Reading mutations in a minibinder against the thioesterase PaaI

The target was the hydroxyphenylacetyl-CoA thioesterase PaaI from Methanosarcinales, or possibly one domain of it. The binding site lay mostly on its strands, where the nonpolar Ile68, Val91, Leu97, Phe99 and Phe119 sat among polar residues such as Glu69, Lys92, Arg101, Glu103, Gln115 and Thr117.

Target sequence: MHSLGSPYADLLGMRLIEKREGYAKVEMRVEEEHLNSHGFAHGGLIFSLADSAFAMCCNYGGRQAVAIEVSVQYMAPAVAGDVLTAEAHEVKRTRRLSFCRVEVRKGERLIAAFQSTSFIKE

Starting binder sequence: SEEEEFREILSDLLTTAMQDDDLEIAVMAANTLSNLDLKFDIDLLKNIVARFEAEKDPDKKKLIAMHYRFKEGDKGKRFAEILSEYLKENQ

The two are predicted to dock like this:
Amino acid sequence: MHSLGSPYADLLGMRLIEKREGYAKVEMRVEEEHLNSHGFAHGGLIFSLADSAFAMCCNYGGRQAVAIEVSVQYMAPAVAGDVLTAEAHEVKRTRRLSFCRVEVRKGERLIAAFQSTSFIKE
Amino acid sequence: SEEEEFREILSDLLTTAMQDDDLEIAVMAANTLSNLDLKFDIDLLKNIVARFEAEKDPDKKKLIAMHYRFKEGDKGKRFAEILSEYLKENQ
């Protein structure tokens, strides 16, 4: 099964490639409807891909963590037809905090870097 | 207030994380404190910058720089560059 279990992720054409504790990889193709007015993949599309991979990674096993800070740096544009991957890593999980990073790539080219710090609900 | 109490809890937790033996965690914690406009210990920040400059594992250094440095240009500034500039201004 390749669904992320999210209607939003399905709408955008995301596919779950791998999910394990502390890691998730999500893939999608950039389509014409994902473009901004300049012909590049919308920043919100790229963010949504990274955020979806983060969610798969951080909430593995039904744990509940709420992001308290998220940041993203857009490194390069993507265009229609590009296949993007988002790889999420939970760098560390303490009792009350989870630290995750996500890299969005086209092949080996870094499209965006994404970081999230989450508060773990008891 | 409840908001002030929660911000203090976050500040304490993130300040502890700034002291983590894993440099990536220390950097992430400092970045989170800064982005949330929470106060943090300047000496811990100086320590983190020194640890980054002294880091010998090129893959670890590259990974941290990837998330906290753009490859080039002012718009691509990284957390590590911003930290270094901050310390110079607050000596």
């Amino acid at each position: 099964m390749h669904s992320l279990g999210s209607p939003y992720a399905d709408l955008l054409g995301m596919r779950l490639i791998e999910k394990r504790e502390g890691y998730a990889k999500v893939e999608m193709r950039v389509e014409e409807e994902h473009l901004n007015s300049h012909g590049f993949a919308h920043g919100g599309l790229i963010f949504s891909l990274a955020d979806s991979a983060f969610a798969m990674c951080c909430n593995y096993g039904g744990r509940q963590a709420v992001a308290i800070e998220v940041s993203v740096q857009y490194m390069a544009p993507a265009v229609a037809g590009d296949v993007l991957t988002a790889e999420a890593h939970e760098v560390k999980r303490t009792r009350r905090l989870s630290f995750c990073r996500v890299e969005v790539r086209k092949g080996e080219r870094l499209i965006a870097a994404f970081q999230s710090t989450s508060f773990i609900k008891e | 207030s409840e908001e002030e109490e929660f911000r203090e809890i976050l500040s304490d937790l993130l300040t502890t994380a700034m002291q983590d033996d894993d440099l990536e965690i220390a950097v992430m914690a400092a970045n989170t404190l800064s982005n949330l406009d929470l106060k943090f210990d300047i000496d811990l920040l100086k320590n983190i910058v020194a640890r980054f400059e002294a880091e010998k594992d090129p893959d670890k250094k590259k990974l941290i720089a990837m998330h906290y440095r753009f490859k080039e240009g002012d718009k691509g500034k990284r957390f590590a560059e911003i930290l270094s500039e901050y310390l110079k201004e607050n000596q």

The binder was a helical protein of 91 residues that met the target mainly through its first, second and fourth helices. Every structure and outcome described here was computed, and none was measured. Each variant was made from the best design so far, called the reference, and compared with it. Mutations were always in the binder.

The first variant had tryptophan in place of Met28 and tyrosine in place of Thr32. These mutations were predicted to compromise affinity severely. Both sat on the second helix, where Met28 had rested against the target's Phe99 and Cys100, and Thr32 had touched its Glu69 and hydrogen-bonded to its Thr117. No reliable bound structure emerged. Two large rings on one helical face may have crowded the interface.

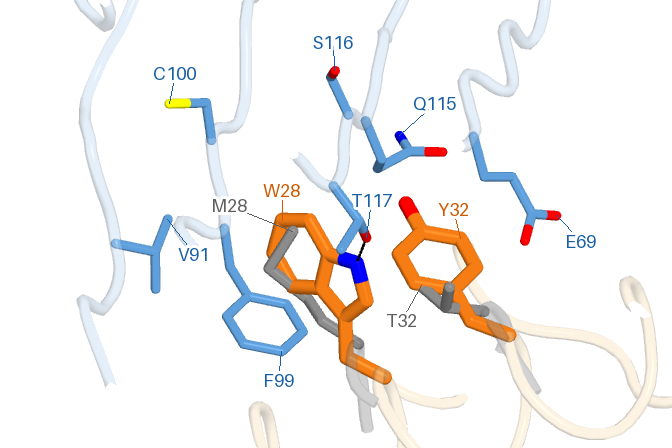
Tryptophan in place of Met28 and tyrosine in place of Thr32 near target Glu69, Phe99 and Thr117, with old side chains gray, new ones orange and target residues blue. Here and below, any dashes link polar atoms that lie close in one sampled model; some don't hold up in repeat predictions, and the text doesn't count them.

With tyrosine in place of Phe6 and valine in place of Leu63, the modelled grip on the target loosened. Phe6, on the first helix, had lain against the target's Phe119, whereas tyrosine only grazed its Ile68. On the fourth helix, valine kept the leucine's contact with target Arg101. The lost aromatic pairing was the more visible cost.

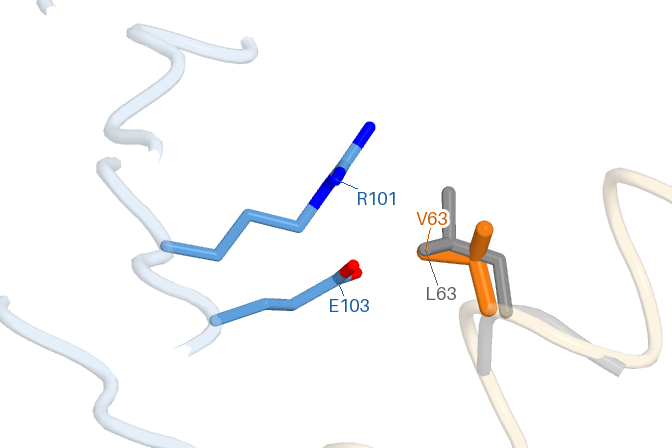
Valine in place of Leu63, with target Arg101 and Glu103.

Lysine in place of Ile25 brought a steep decline in predicted affinity. The isoleucine, on the second helix, had nestled among the target's Val91, Lys92 and Phe99, and the variant could not be placed with confidence. A positive charge was probably unwelcome in a largely nonpolar spot beside another lysine.

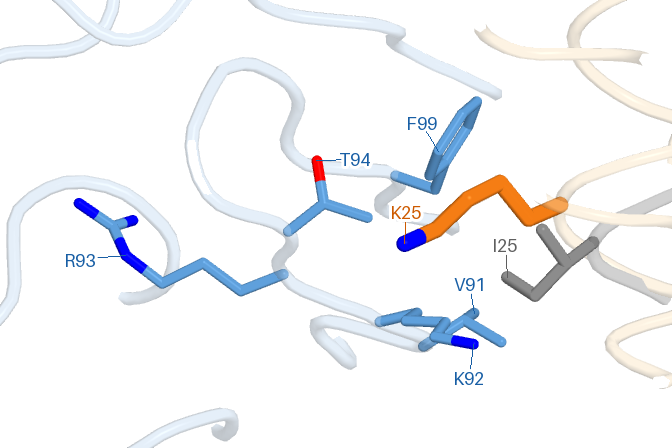
Lysine in place of Ile25, laid onto the earlier design's pose, near target Val91, Lys92 and Phe99.

Given serine in place of Asp20 and methionine in place of Arg78, the next variant was expected to fall short of the reference. Asp20, in the loop after the first helix, had formed a salt bridge with the target's Lys92, and serine made no lasting contact. Position 78 stayed off the interface with either residue, so the missing charge pair was the likelier cause.

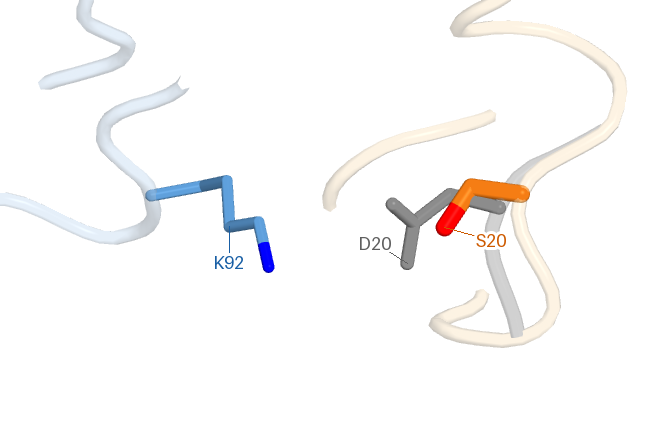
Serine in place of Asp20, with target Lys92.

Serine in place of Ala17, together with threonine in place of His67, boosted predicted affinity. Serine kept the first helix's contact with target Phe99. His67, on the fourth helix, had hydrogen-bonded to the target's Glu103 and Gln115, while threonine made a backbone hydrogen bond to its Gln73, and the binder's Met66 now reached target Met75. The smaller residue may have let the helix settle differently, though neither mutation could be credited alone. This variant became the reference.

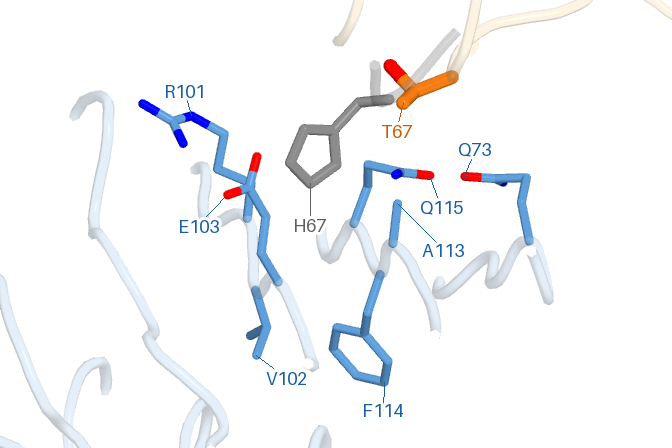
Threonine in place of His67, near target Gln73, Glu103 and Gln115.

The computed grip weakened with tryptophan in place of both Phe6 and Leu36. The binder's Trp6 still met target Phe119. On the second helix, Trp36 traded the leucine's contact with target Glu69 for contact with target Ile68 and a hydrogen bond to its backbone. The binder's Leu14, however, lost target Phe99, suggesting that the extra bulk had disturbed the fit elsewhere.

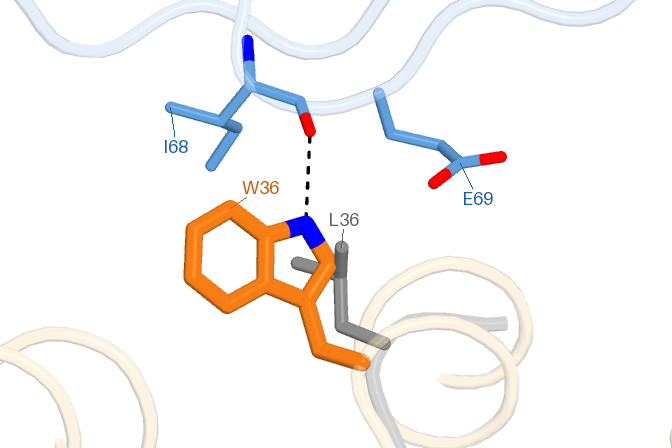
Tryptophan in place of Leu36, with target Ile68 and Glu69.

For threonine in place of Ile25, the prediction was an improvement over the reference. Threonine retained the target's Lys92 and Phe99 but gave up its Val91, which the binder's Met28 picked up. Being branched like isoleucine, but smaller and uncharged, it plausibly left room for its neighbour without the penalty of lysine. The mutation was carried forward.

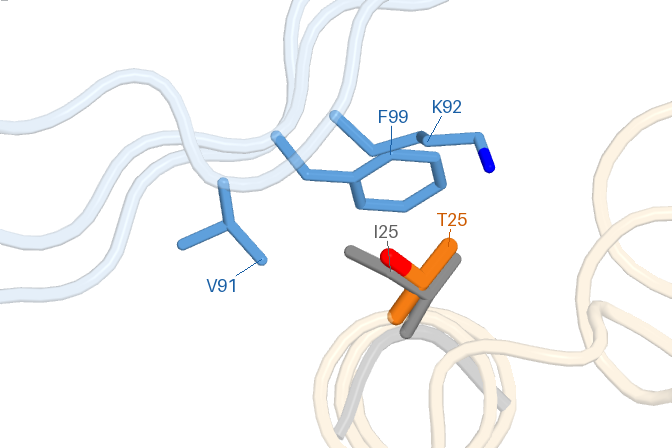
Threonine in place of Ile25, with target Val91, Lys92 and Phe99.

A variant with tryptophan in place of Asp20 and serine in place of Met28 was expected to bind far less well than the reference. No dependable pose was found. The mutations removed both the charge that paired with target Lys92 and the long nonpolar chain that covered target Val91 and Phe99, and either loss could have mattered.

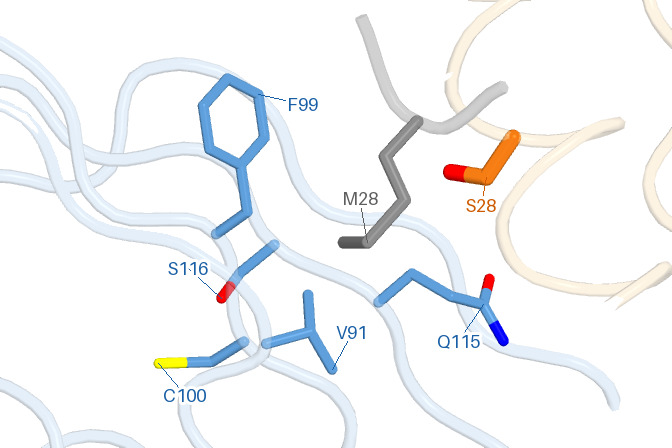
Serine in place of Met28, near target Val91 and Phe99.

Methionine in place of Leu10 and isoleucine in place of Thr32 sharply reduced predicted affinity. Leu10, on the first helix, had fitted against the target's Ile68 and Phe119, and Thr32 had hydrogen-bonded to its Thr117. Isoleucine had no hydroxyl for that bond, and methionine brought a different shape, but without a credible complex their effects could not be separated.

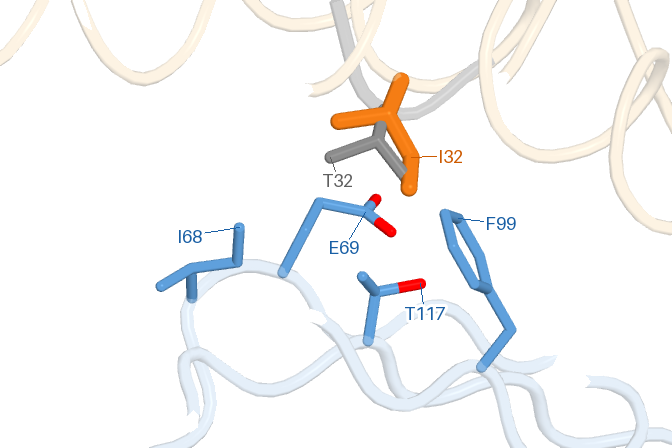
Isoleucine in place of Thr32, near target Glu69 and Thr117.

With glutamate in place of Asp22 and leucine in place of Ala29, the modelled hold slackened greatly. The loop residue Asp22 had only brushed target Val91, whereas Ala29, on the second helix, had sat against target Phe99. The variant's placement was uncertain, perhaps because leucine could not fit where a methyl group already reached the ring.

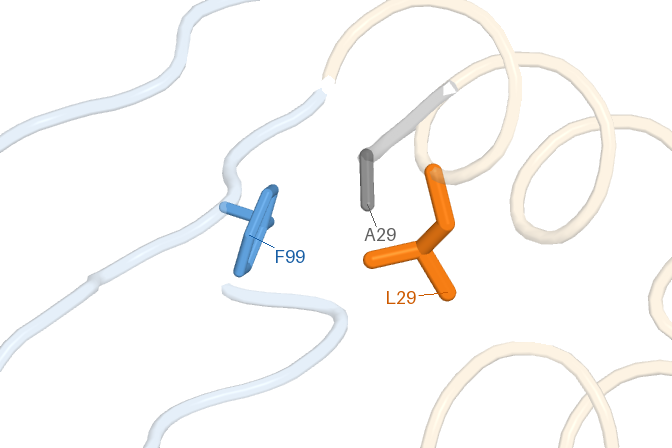
Leucine in place of Ala29, with target Phe99.

Restoring isoleucine in place of Thr25 and histidine in place of Thr67 marked a decline in predicted affinity. Histidine regained its hydrogen bonds to the target's Glu103 and Gln115, and isoleucine regained its Val91. Meanwhile the binder's Met28 lost target Val91 and its Ala29 lost target Phe99. A richer set of hydrogen bonds apparently did not outweigh the fit of the second helix.

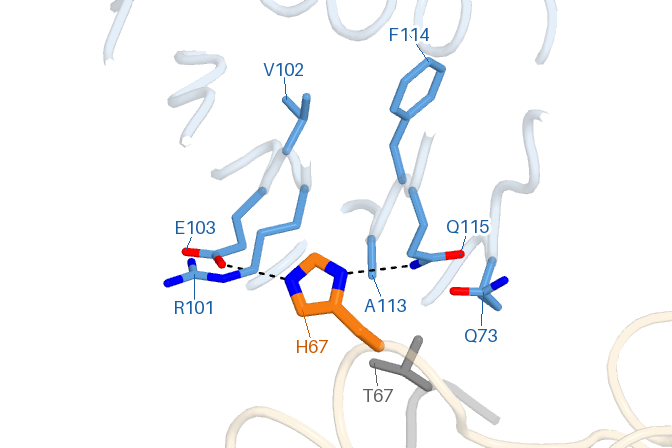
Histidine in place of Thr67, near target Gln73, Glu103 and Gln115.

Given tryptophan in place of Met28 on its own, the variant was expected to match the reference. The ring kept the target's Val91 and Phe99, reached its Cys100, Arg101 and Gln115, and hydrogen-bonded to its Thr117, while the binder's Glu24 lost target Val91. The broader contact brought no clear gain, so methionine stayed. This tolerance pointed to tyrosine at position 32 as the first variant's problem, although the reference had changed since then.

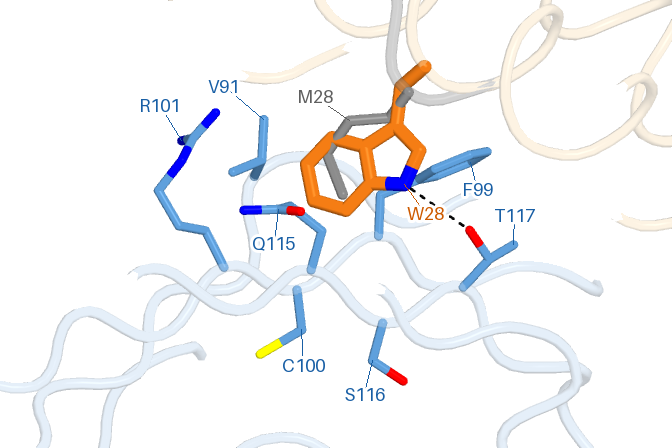
Tryptophan in place of Met28, near target Val91, Phe99, Gln115 and Thr117.

Alanine in place of Leu13 and arginine in place of Met66 left predicted affinity about unchanged. On the first helix, alanine kept target Leu97 but lost Arg96 and Phe119, the latter now met by the binder's Ile9. Arginine exchanged the methionine's contact with target Met75 for a salt bridge to target Glu103. Gains and losses may have cancelled, and the reference was retained.

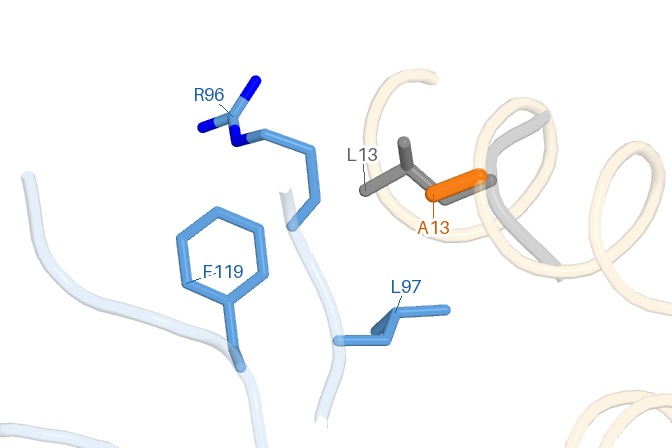
Alanine in place of Leu13, with target Arg96, Leu97 and Phe119.

The predicted grip eased with valine in place of Thr32 and isoleucine in place of Leu36. Both new residues touched the target's Glu69, and valine still lay against its Thr117, but the hydrogen bond was gone. Since valine closely matches threonine in shape, this suggested that the hydroxyl mattered, though isoleucine may also have contributed.

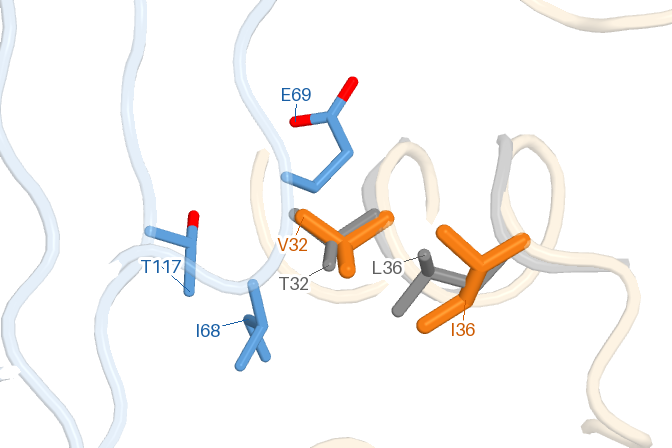
Valine in place of Thr32 and isoleucine in place of Leu36, with target Ile68, Glu69 and Thr117.

Proline in place of Lys46 and arginine in place of Leu63 yielded an advance in computed affinity. Position 46, on the third helix, made no persistent target contact before or after. Arginine lay against target Arg101 as leucine had, despite their like charges, and the binder's Asp21 gained a salt bridge to target Lys92. The contacts at the mutated positions did not explain the result. Both mutations entered the reference.

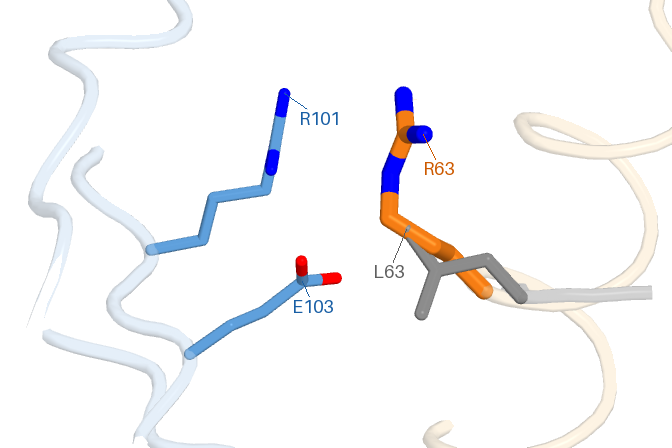
Arginine in place of Leu63, with target Arg101 and Glu103.

With glutamate in place of Asp22 and phenylalanine in place of Glu24, the variant was expected to trail the reference. Glutamate made fuller contact with target Val91. Phenylalanine, on the second helix, touched the target's Val91 and Arg101 but could not keep Glu24's salt bridge to that arginine, and the binder's Met28 lost Val91. These losses seemingly outweighed new polar contacts, including a salt bridge from the binder's Arg63 to target Glu103.

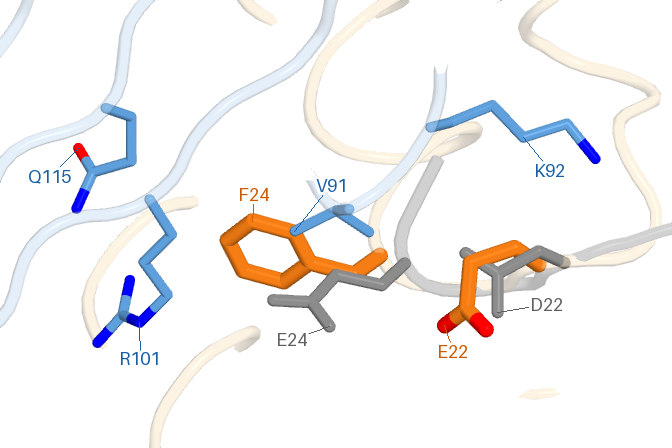
Phenylalanine in place of Glu24 and glutamate in place of Asp22, near target Val91, Lys92 and Arg101.

Leucine in place of Arg63 and arginine in place of Met66 lowered predicted affinity. Neither new residue held a steady contact, so the fourth helix lost its purchase at these positions on the target's Arg101 and Met75. The binder's Asp21 also lost its bridge to target Lys92. The salt bridge seen earlier for arginine at position 66 did not recur, suggesting that it depended on its surroundings.

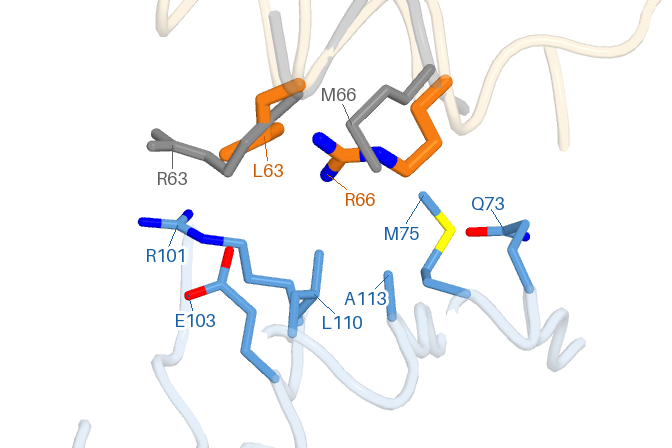
Arginine in place of Met66 and leucine in place of Arg63, near target Met75, Arg101 and Glu103.

With tyrosine in place of Phe6 as the sole mutation, the modelled grip loosened. The ring again left the target's Phe119 and merely skimmed its Ile68, and the binder's Asp21 lost its bridge to target Lys92. The added hydroxyl probably suited this nonpolar patch poorly, which could also account for the earlier result with tyrosine here.

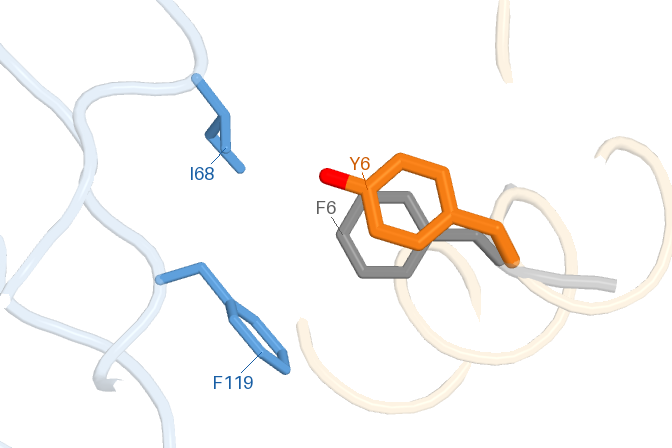
Tyrosine in place of Phe6, with target Ile68 and Phe119.

The best design overall carried serine in place of Ala17, threonine in place of Ile25 and His67, proline in place of Lys46 and arginine in place of Leu63. It was predicted to bind far better than the starting design, with a confidently modelled interface.

Final binder sequence: SEEEEFREILSDLLTTSMQDDDLETAVMAANTLSNLDLKFDIDLLPNIVARFEAEKDPDKKKRIAMTYRFKEGDKGKRFAEILSEYLKENQ

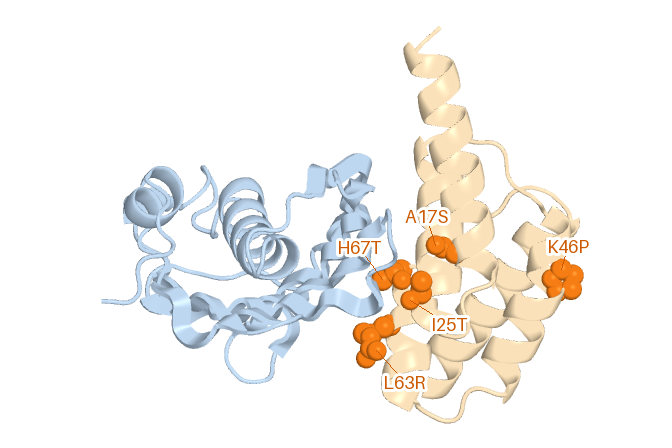
The final complex, with the target pale blue, the binder pale orange and side chains that differ from the start as orange spheres.

The predictions favored nonpolar cover for the target's Ile68, Leu97, Phe99 and Phe119, supplied by the binder's Phe6, Leu10, Leu13 and Leu14, although position 13 accepted alanine in one pairing. Around target Val91 and Phe99 they favored a compact threonine at binder position 25, a large nonpolar residue at 28 and, less certainly, alanine at 29. The preferred designs kept the binder's Thr32 hydrogen-bonded to target Thr117, its Asp20 and Asp21 paired with target Lys92, and its Glu24 paired with target Arg101. On the fourth helix they carried Arg63, Met66 and Thr67, none tested alone.

The clearest things to avoid were lysine at binder position 25 and tyrosine at 6. Variants that removed the hydroxyl at 32 or the acid at 20 or 24 also fared worse, always alongside a second mutation. Across this site, the predictions favored close fit and well-placed polar partners over added bulk or simply more contacts.